# Edits to a minibinder for asymmetrical bis(5'-nucleosyl)-tetraphosphatase

The target is bis(5'-nucleosyl)-tetraphosphatase [asymmetrical] from unclassified Candidatus Saccharibacteria.

Target sequence: MEAVFDYSYGVIPLWQETEHPQILLVQHNAGHWSFPKGHPEAGETPVQTAKRELEEETGVVNVTLQETPSFKQQYTFSRNGALHHKTVTYFPAWLRDRGVSVDPEEICQHRWARPQQARELLRFQGQSNPALEAFLSWWYGASAGNTT

Starting binder sequence: MSERERELRRQFIAAIEFALAFVEDPNLPIEVWAEDPETGKPFLYLYAENAEELRELAEETIRRIREELAQ

Computed backbone of the complex, before any changes:
């Protein structure tokens, strides 16, 4: 059986007016919500890919992207007799303004979501999105049990 | 069971074994997705918090599937 490895890059786009983040999510025309993300073009770094995909999907260009930490989701699936392994890496990206103009050929709407709403929008069959949860743990500086 | 159903089960085993063999970060959650053969839509087949949990879930799941295939 053929094996395919796939790497995508995206951003967690952020706006902050309080101690809590607002997170820009997009709804694809197929119906699911996600962070802006996509595949690298020839010669792109992960950061370049993430910034380009943010612009293509949302029109956002004026950002400060943070390479460290990054947040990942990894998964496998079988399709058409091939095994796929996919890793998506997300970088926090701080927006300088909230203007968004989605690409209607791919994206039907966008949402500035507070953390709980982001959990609901990104939930897949009862499971929270692992990249979102890692991001929120980092944002609030907490570990399970508040050990420090 | 039909040969289509048997082949689907063999594909599930292969996907699980592939996930075990190619865990990129053992401390991150691992998702194993499958496709509904009638609709083509993806669904979450297994979810593990880390590689250790994936190994435990995979062992039990593969054993169950192999028992079904042996009939």
């Amino acid at each position: 059986m053929e094996a395919v490895f796939d790497y995508s890059y995206g951003v967690i786009p952020l706006w902050q007016e309080t101690e809590h983040p607002q997170i820009l999510l997009v709804q694809h025309n197929a119906g699911h919500w996600s962070f802006p993300k996509g595949h690298p073009e020839a010669g792109e770094t992960p950061v370049q890919t993430a910034k380009r995909e943010l612009e293509e999907e949302t029109g956002v260009v004026n950002v400060t992207l943070q390479e460290t930490p990054s947040f990942k989701q990894q998964y496998t699936f079988s399709r058409n007799g091939a095994l796929h392994h996919k890793t998506v890496t997300y970088f926090p990206a701080w927006l300088r303004d909230r203007g968004v103009s989605v690409d209607p050929e791919e994206i039907c709407q966008h949402r500035w979501a507070r953390p709980q709403q982001a959990r609901e929008l990104l939930r897949f069959q009862g499971q929270s999105n692992p990249a979102l949860e890692a991001f929120l743990s980092w944002w609030y500086g907490a570990s399970a049990g508040n050990t420090t | 069971m039909s040969e289509r159903e048997r082949e689907l089960r063999r594909q599930f085993i292969a996907a699980i074994e592939f996930a075990l063999a190619f865990v990129e970060d053992p401390n991150l959650p691992i998702e194993v997705w499958a496709e509904d053969p009638e609709t083509g839509k993806p669904f979450l087949y297994l979810y593990a918090e880390n590689a250790e949990e994936l190994r435990e879930l995979a062992e039990e799941t593969i054993r169950r599937i192999r028992e079904e295939l042996a009939q």

All structures and binding effects described here are computational predictions, not measurements.

## E31D, V32D, L44M and Y47F

Together, E31D, V32D, L44M and Y47F likely disfavor complex formation. The edits fall in the binder's first and second strands. Neither the starting design nor this variant is placed reliably on the target, so contacts cannot explain the difference.

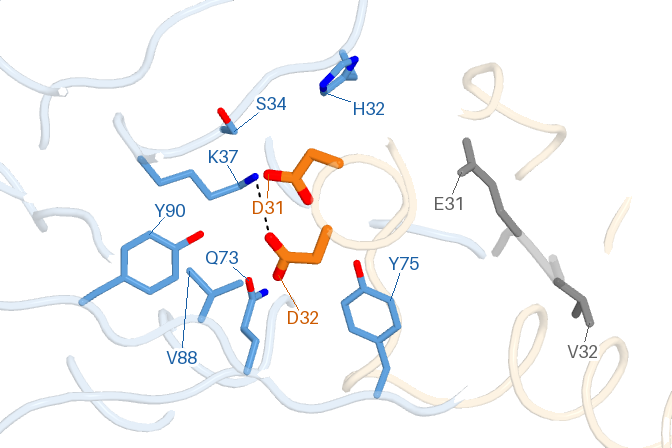
E31D and V32D near target Q73, Y75 and Y90, with the old binder laid onto the new pose, old side chains in gray, new ones in orange and target residues in blue. Only one of the repeated predictions is pictured each time, with dashes for its possible hydrogen bonds; some don't hold up in repeat predictions, and the text doesn't count them.

## F18L and I30A

With F18L and I30A, the binder is expected to bind more tightly, and a credible pose emerges. L18, on the first helix, packs against target A3, T76 and L83, while A30, on the first strand, only grazes target Q74. The smaller side chains may let the binder settle closer, although their effects cannot be separated. Both edits are carried forward.

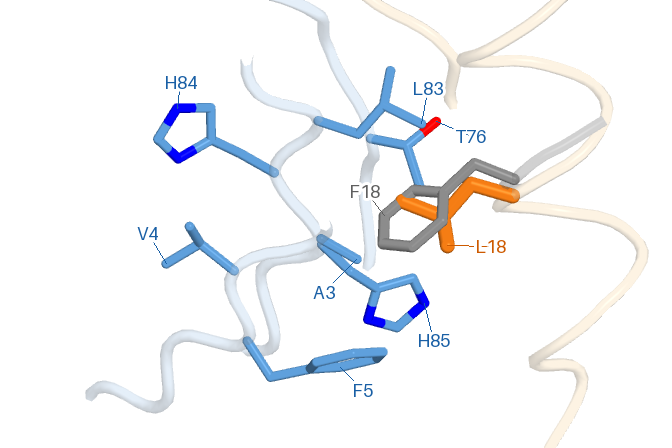
F18L with target A3, F5, T76 and L83.

## A30L and E35Q

The pair A30L and E35Q is expected to weaken the complex greatly, and the pose becomes uncertain. Glutamine removes the charge behind the salt bridge from binder E35, on the first strand, to target R79. Leucine restores bulk at position 30, near target Q74. Either could be responsible.

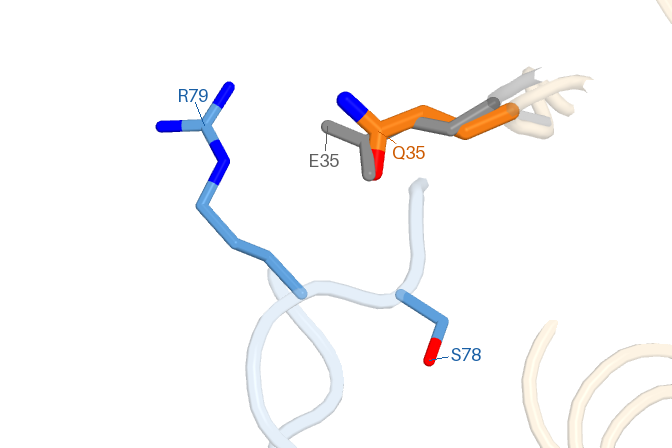
E35Q with target S78 and R79.

## F22L and P29M

With F22L and P29M applied, binding is presumably much reduced. In the best design so far, these loop residues rest against the target, F22 on F5 and P29 on P130. The variant has no dependable pose, perhaps because it loses an aromatic contact, the rigidity of proline, or both.

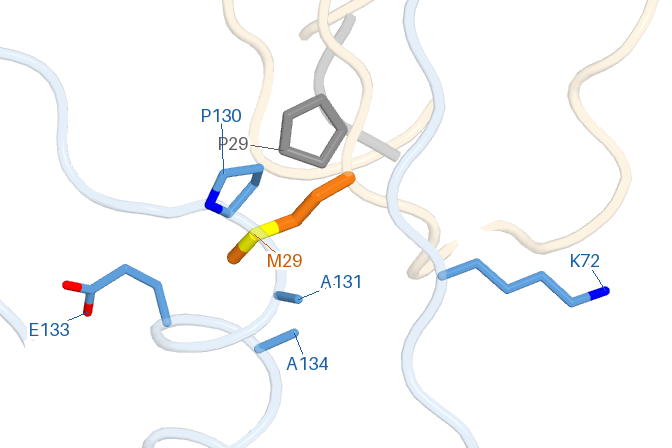
P29M with target K72, P130 and E133.

## E31W

Introduced alone, E31W is a large predicted improvement for binding. On the first strand, tryptophan gives up glutamate's hydrogen bond to target Q73 and backbone pairing with Q74, but keeps the pairing with T76. It still packs on target Y75 and P130 and also reaches F124 and Q127, so broader nonpolar coverage plausibly contributes.

Elsewhere, binder A19, E24 and W33 gain contacts with target T76, Y7 and F77, respectively. Binder A15 loses a backbone hydrogen bond to T76, and L44 leaves target F124 and Q125. E31W is carried forward.

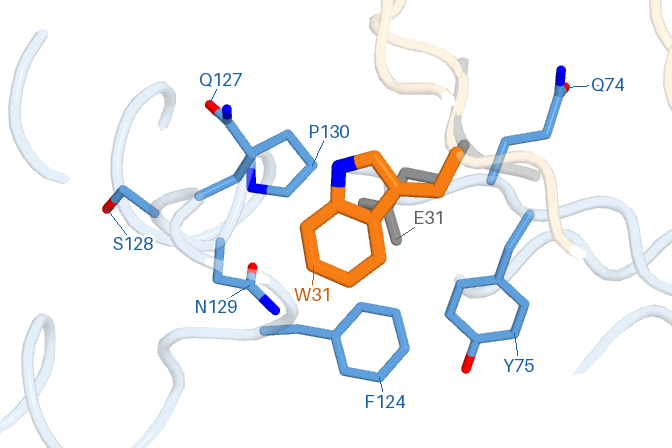
E31W with target Y75, F124, Q127 and P130.

## F22M, P29W, V32L and W33Q

For the variant with F22M, P29W, V32L and W33Q, predicted affinity falls far below that of the best design so far. No reliable pose remains. The edits replace the loop residues facing target F5 and P130, enlarge V32, which only brushes target T76, and remove the W33 ring from target Y75, F77 and F124. No single cause can be assigned.

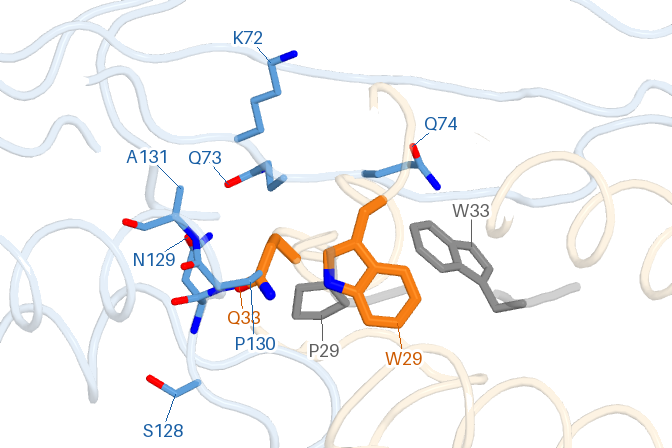
W33Q and P29W with target Q73, Q74 and P130, the variant being laid onto the earlier design's pose.

## E24I, E35F, Y45N and Y47F

In combination, E24I, E35F, Y45N and Y47F likely disfavor complex formation strongly. In the loop, I24 trades a hydrogen bond to target Y7 for packing on H85 and T87. F35 lies against target F77 and R79 but cannot form the salt bridge.

On the second strand, N45 scarcely reaches target Q125, whereas tyrosine covered both F124 and Q125. F47 keeps its contact with target Q127. The losses at positions 35 and 45 are plausible causes.

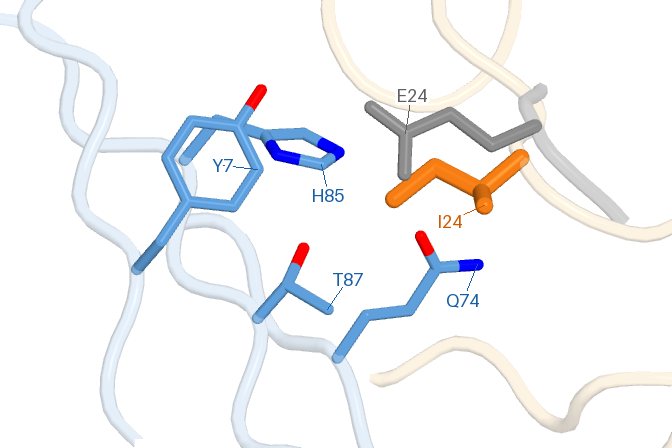
E24I with target Y7, H85 and T87.

## L18K

With L18K, the binder is expected to bind less tightly. This helix position contacts target A3, T76 and L83 with either side chain, so the contacts alone do not explain the decline. Placing a charge against this largely nonpolar patch may be costly.

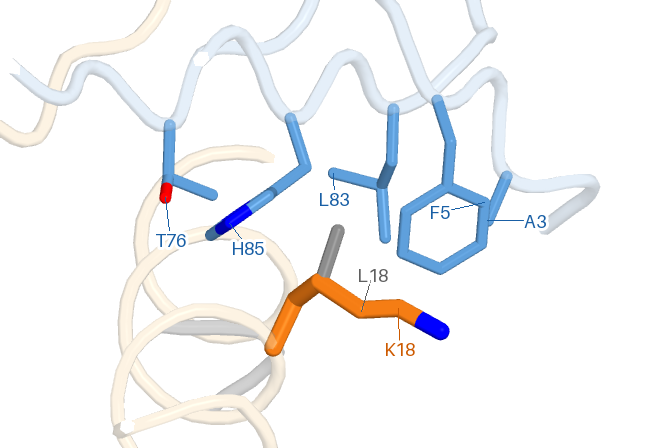
L18K with target A3, T76 and L83.

## P29F

P29F is expected to weaken the complex substantially. Phenylalanine keeps the contact with target P130 and adds E133, while binder F22 gains target H85. However, binder L18, E24 and L28 lose their interactions with target A3, Y7 and K72, respectively. Replacing a compact, rigid loop residue with a large ring seems to unsettle its neighbors.

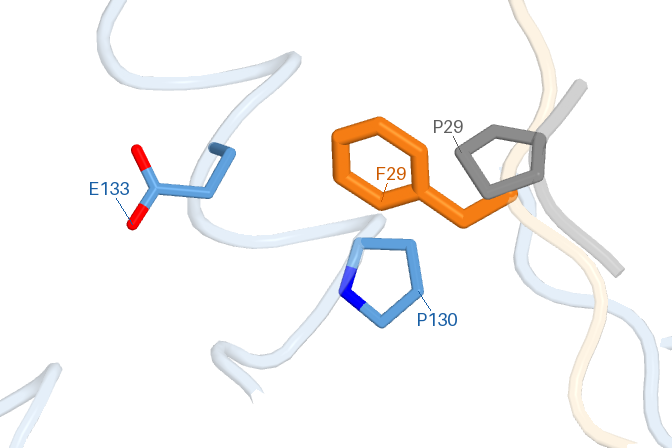
P29F with target P130 and E133.

## L28A

With L28A applied, binding is presumably reduced. From the loop, leucine packs against K72 and Q74 on a target strand, and alanine hardly reaches either. The longer side chain probably helps by covering the aliphatic portions of these polar residues.

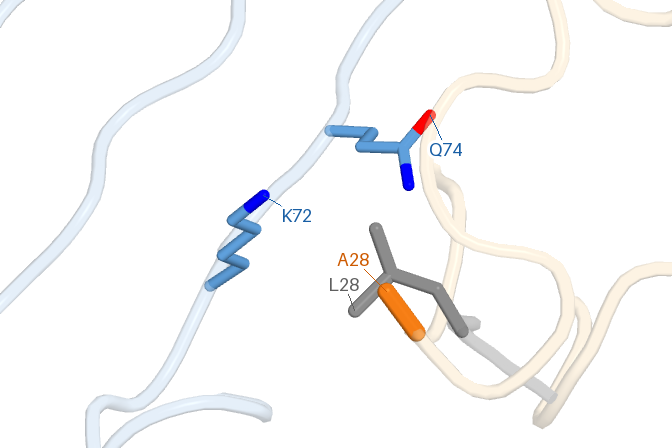
L28A with target K72 and Q74.

## A15Q and Y47Q

Introduced together, A15Q and Y47Q are a major predicted setback for binding, and leave the pose unresolved. Previously, A15 on the helix lay against target F77, and Y47 on the second strand against target Q127. Crowding at the first site or loss of the ring at the second could account for the result.

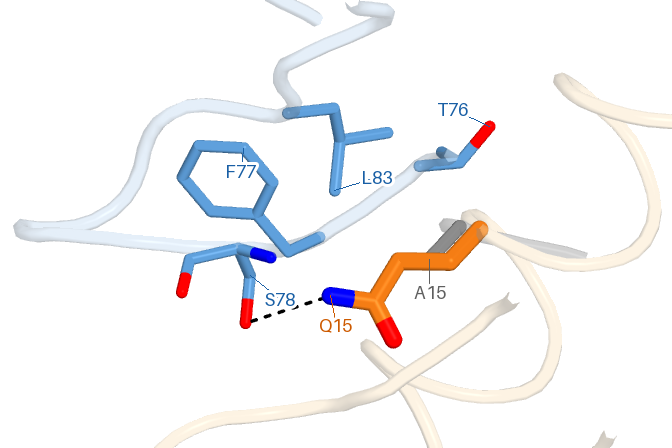
A15Q with target T76, F77 and L83.

## A15I

For variant A15I, predicted affinity is far lower than for the best design so far. Isoleucine touches target T76 and L83 as well as F77, so lost contacts are not the explanation. The helix may sit too close to the target to accept a branched side chain here without strain.

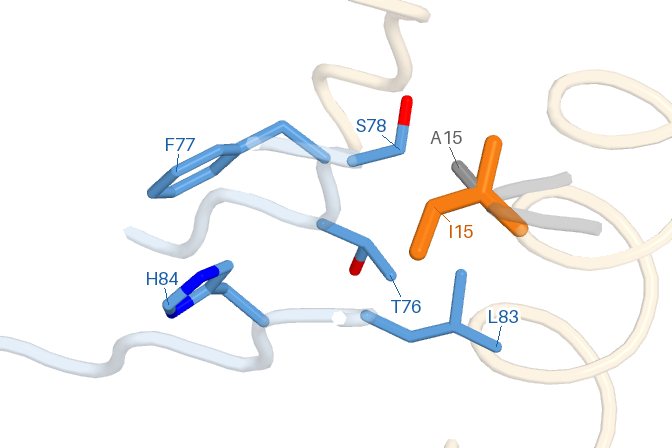
A15I with target T76, F77 and L83.

## A19S

A19S likely leaves complex formation about the same. Serine packs on target T76 as alanine does, although binder L18 loses its contact with target A3. This helix position appears to tolerate a small polar group. The edit is not kept.

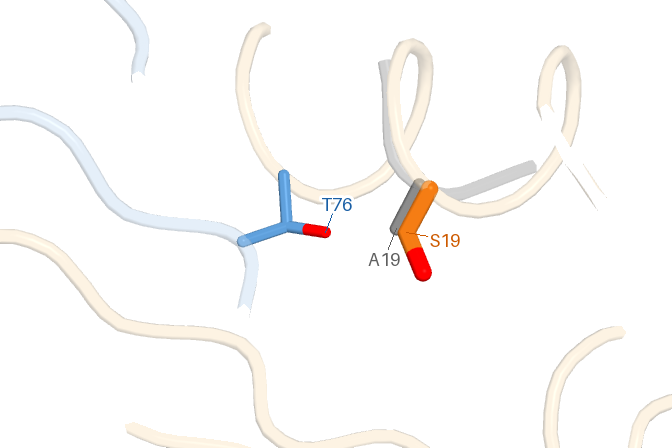
A19S with target T76.

## E24R

With E24R, the binder is expected to bind about as tightly. Glutamate packs against and hydrogen-bonds to target Y7, whereas arginine makes no persistent contact. Tolerance of the charge reversal suggests that this loop interaction contributes little. E24 stays in place.

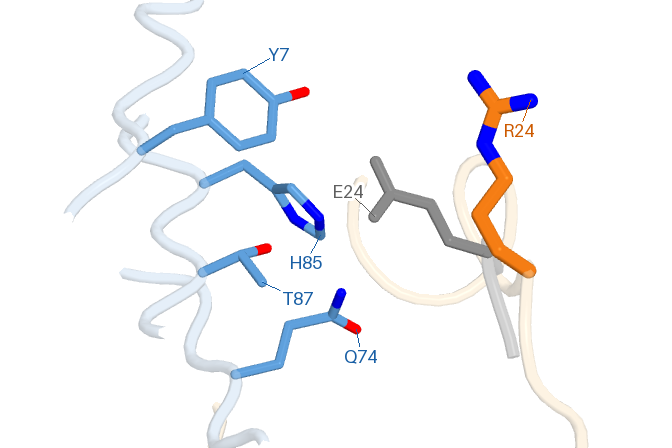
E24R with target Y7, Q74 and H85.

## F22H, E24V, W31Q and W33A

The combination of F22H, E24V, W31Q and W33A is expected to strengthen the complex. H22 keeps a ring against target F5 and adds H85, while V24 has no lasting contact. Q31 gives up target F124 and Q127 but retains Y75 and P130, and restores the hydrogen bond to Q73 and backbone pairing with Q74.

A33 loses target F77 and F124 but keeps Y75 and backbone pairing with T76 and S78. Binder E35 no longer packs on target R79, yet holds the salt bridge, gains a hydrogen bond to Y75 and packs on F77. Removing the tryptophans may allow a closer fit between strands, though no edit can be credited individually. All four are carried forward.

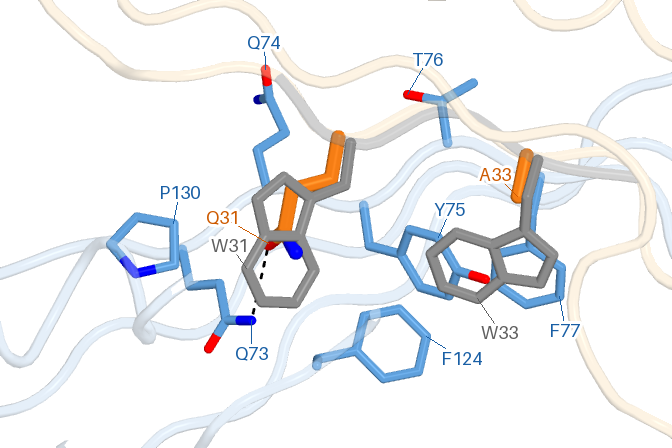
W31Q and W33A with target Q73, Y75, T76 and F77.

## Y45S

With Y45S applied, binding is presumably reduced sharply. Tyrosine on the second strand packs against target F124 and Q125, and serine holds neither. Binder A33 also loses target Y75, and E35 loses Y75 and F77. The ring thus appears to support the neighboring interface as well as its own patch.

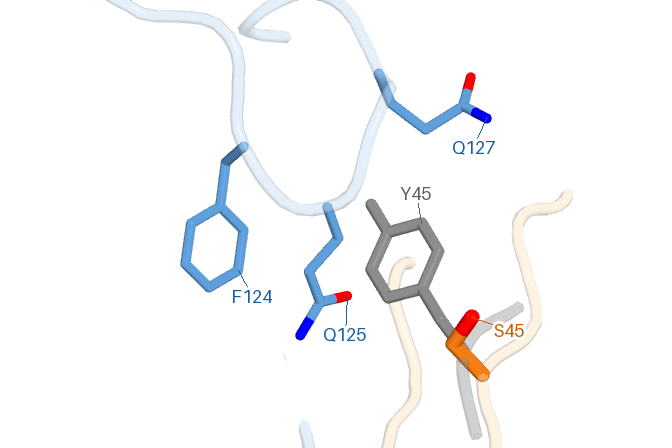
Y45S with target F124, Q125 and Q127.

## Q11M, L18I, A33R and E35K

As a set, Q11M, L18I, A33R and E35K are a severe predicted setback, with no trustworthy pose. On the helix, methionine cannot reproduce Q11's hydrogen bond to target S78, and isoleucine changes the shape facing target A3, T76 and L83. R33 and K35 add positive charge to the strand that approaches target R79. Repulsion is plausible but is not isolated.

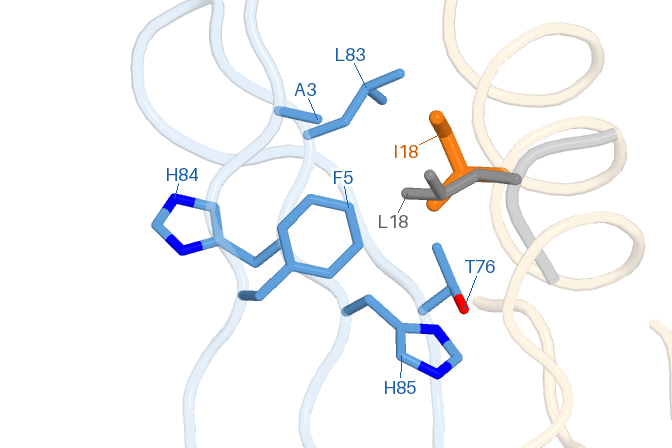
L18I with target A3, T76 and L83.

## E35G

For variant E35G, predicted affinity drops far below that of the best design so far. Glycine only skims target S78, losing the backbone pairing there, the R79 salt bridge, the Y75 hydrogen bond and the F77 packing. Binder A33 leaves target Y75, and P42 leaves F124 and Q125, though F43 picks up Q125. Both the missing side chain and a more flexible strand probably matter.

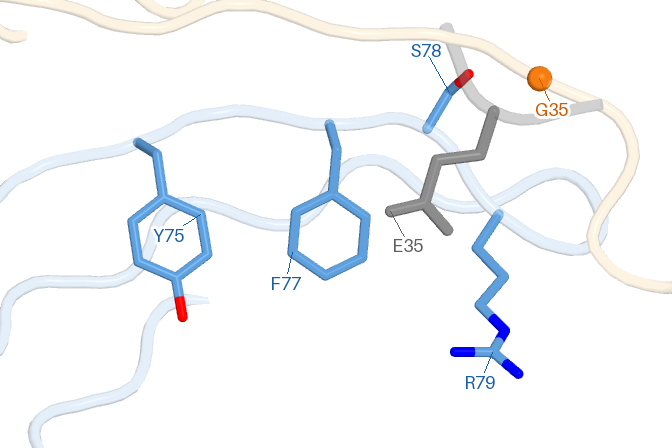
E35G with target Y75, F77, S78 and R79.

## A15L, A19L, Q31N and E35D

Together, A15L, A19L, Q31N and E35D likely disfavor complex formation heavily, and the binder has no well-defined placement. The leucines add bulk where alanines met target F77 and T76. N31 and D35 keep their polar groups but may be too short to reach target Q73, Y75 and R79. These effects cannot be disentangled.

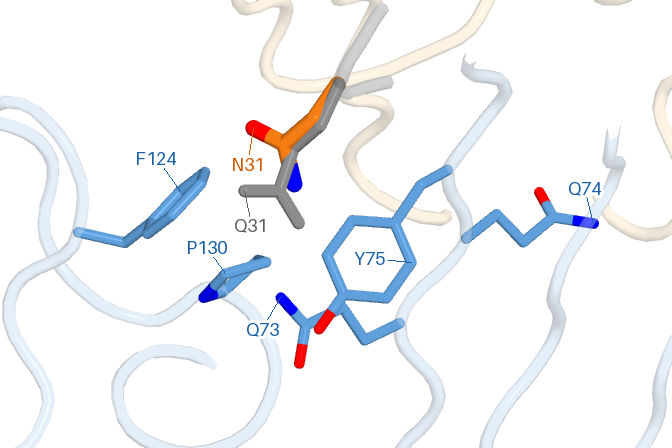
Q31N with target Q73, Q74 and Y75.

## Overall best design

The best design carries F18L, F22H, E24V, I30A, E31Q and W33A relative to the start. It is predicted to bind far better than the starting design, with a confidently modelled interface.

Final binder sequence: MSERERELRRQFIAAIELALAHVVDPNLPAQVAAEDPETGKPFLYLYAENAEELRELAEETIRRIREELAQ

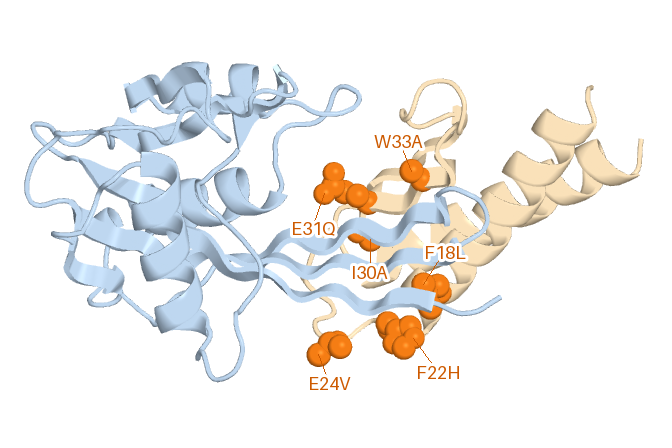
The whole final complex, with the target in pale blue, the binder in pale orange and side chains that differ from the start as orange spheres.

## What the target wants from a binder

The predictions favor a binder strand that pairs with the target backbone at Q74, T76 and S78 through positions 31, 33 and 35. Glutamate is favored at 35, where it links target Y75, F77 and R79. Position 31 packs on target Y75 and P130: tryptophan outperforms glutamate there, and glutamine serves in the best design alongside alanine at 33.

On the binder helix, the predictions favor small residues at 15 and 19 and leucine at 18, with Q11 hydrogen-bonding to target S78. In the loop, they favor a ring at 22 against target F5, leucine at 28 against K72 and Q74, and proline at 29 against P130. Position 24 appears permissive. Binder Y45, aided by P42, covers target F124 and Q125, while Y47 meets Q127.

The edits to avoid, on these predictions, are added bulk at binder position 15 or 29, lysine at 18, and truncation of L28, E35 or Y45. Touching more target residues does not by itself improve predicted binding.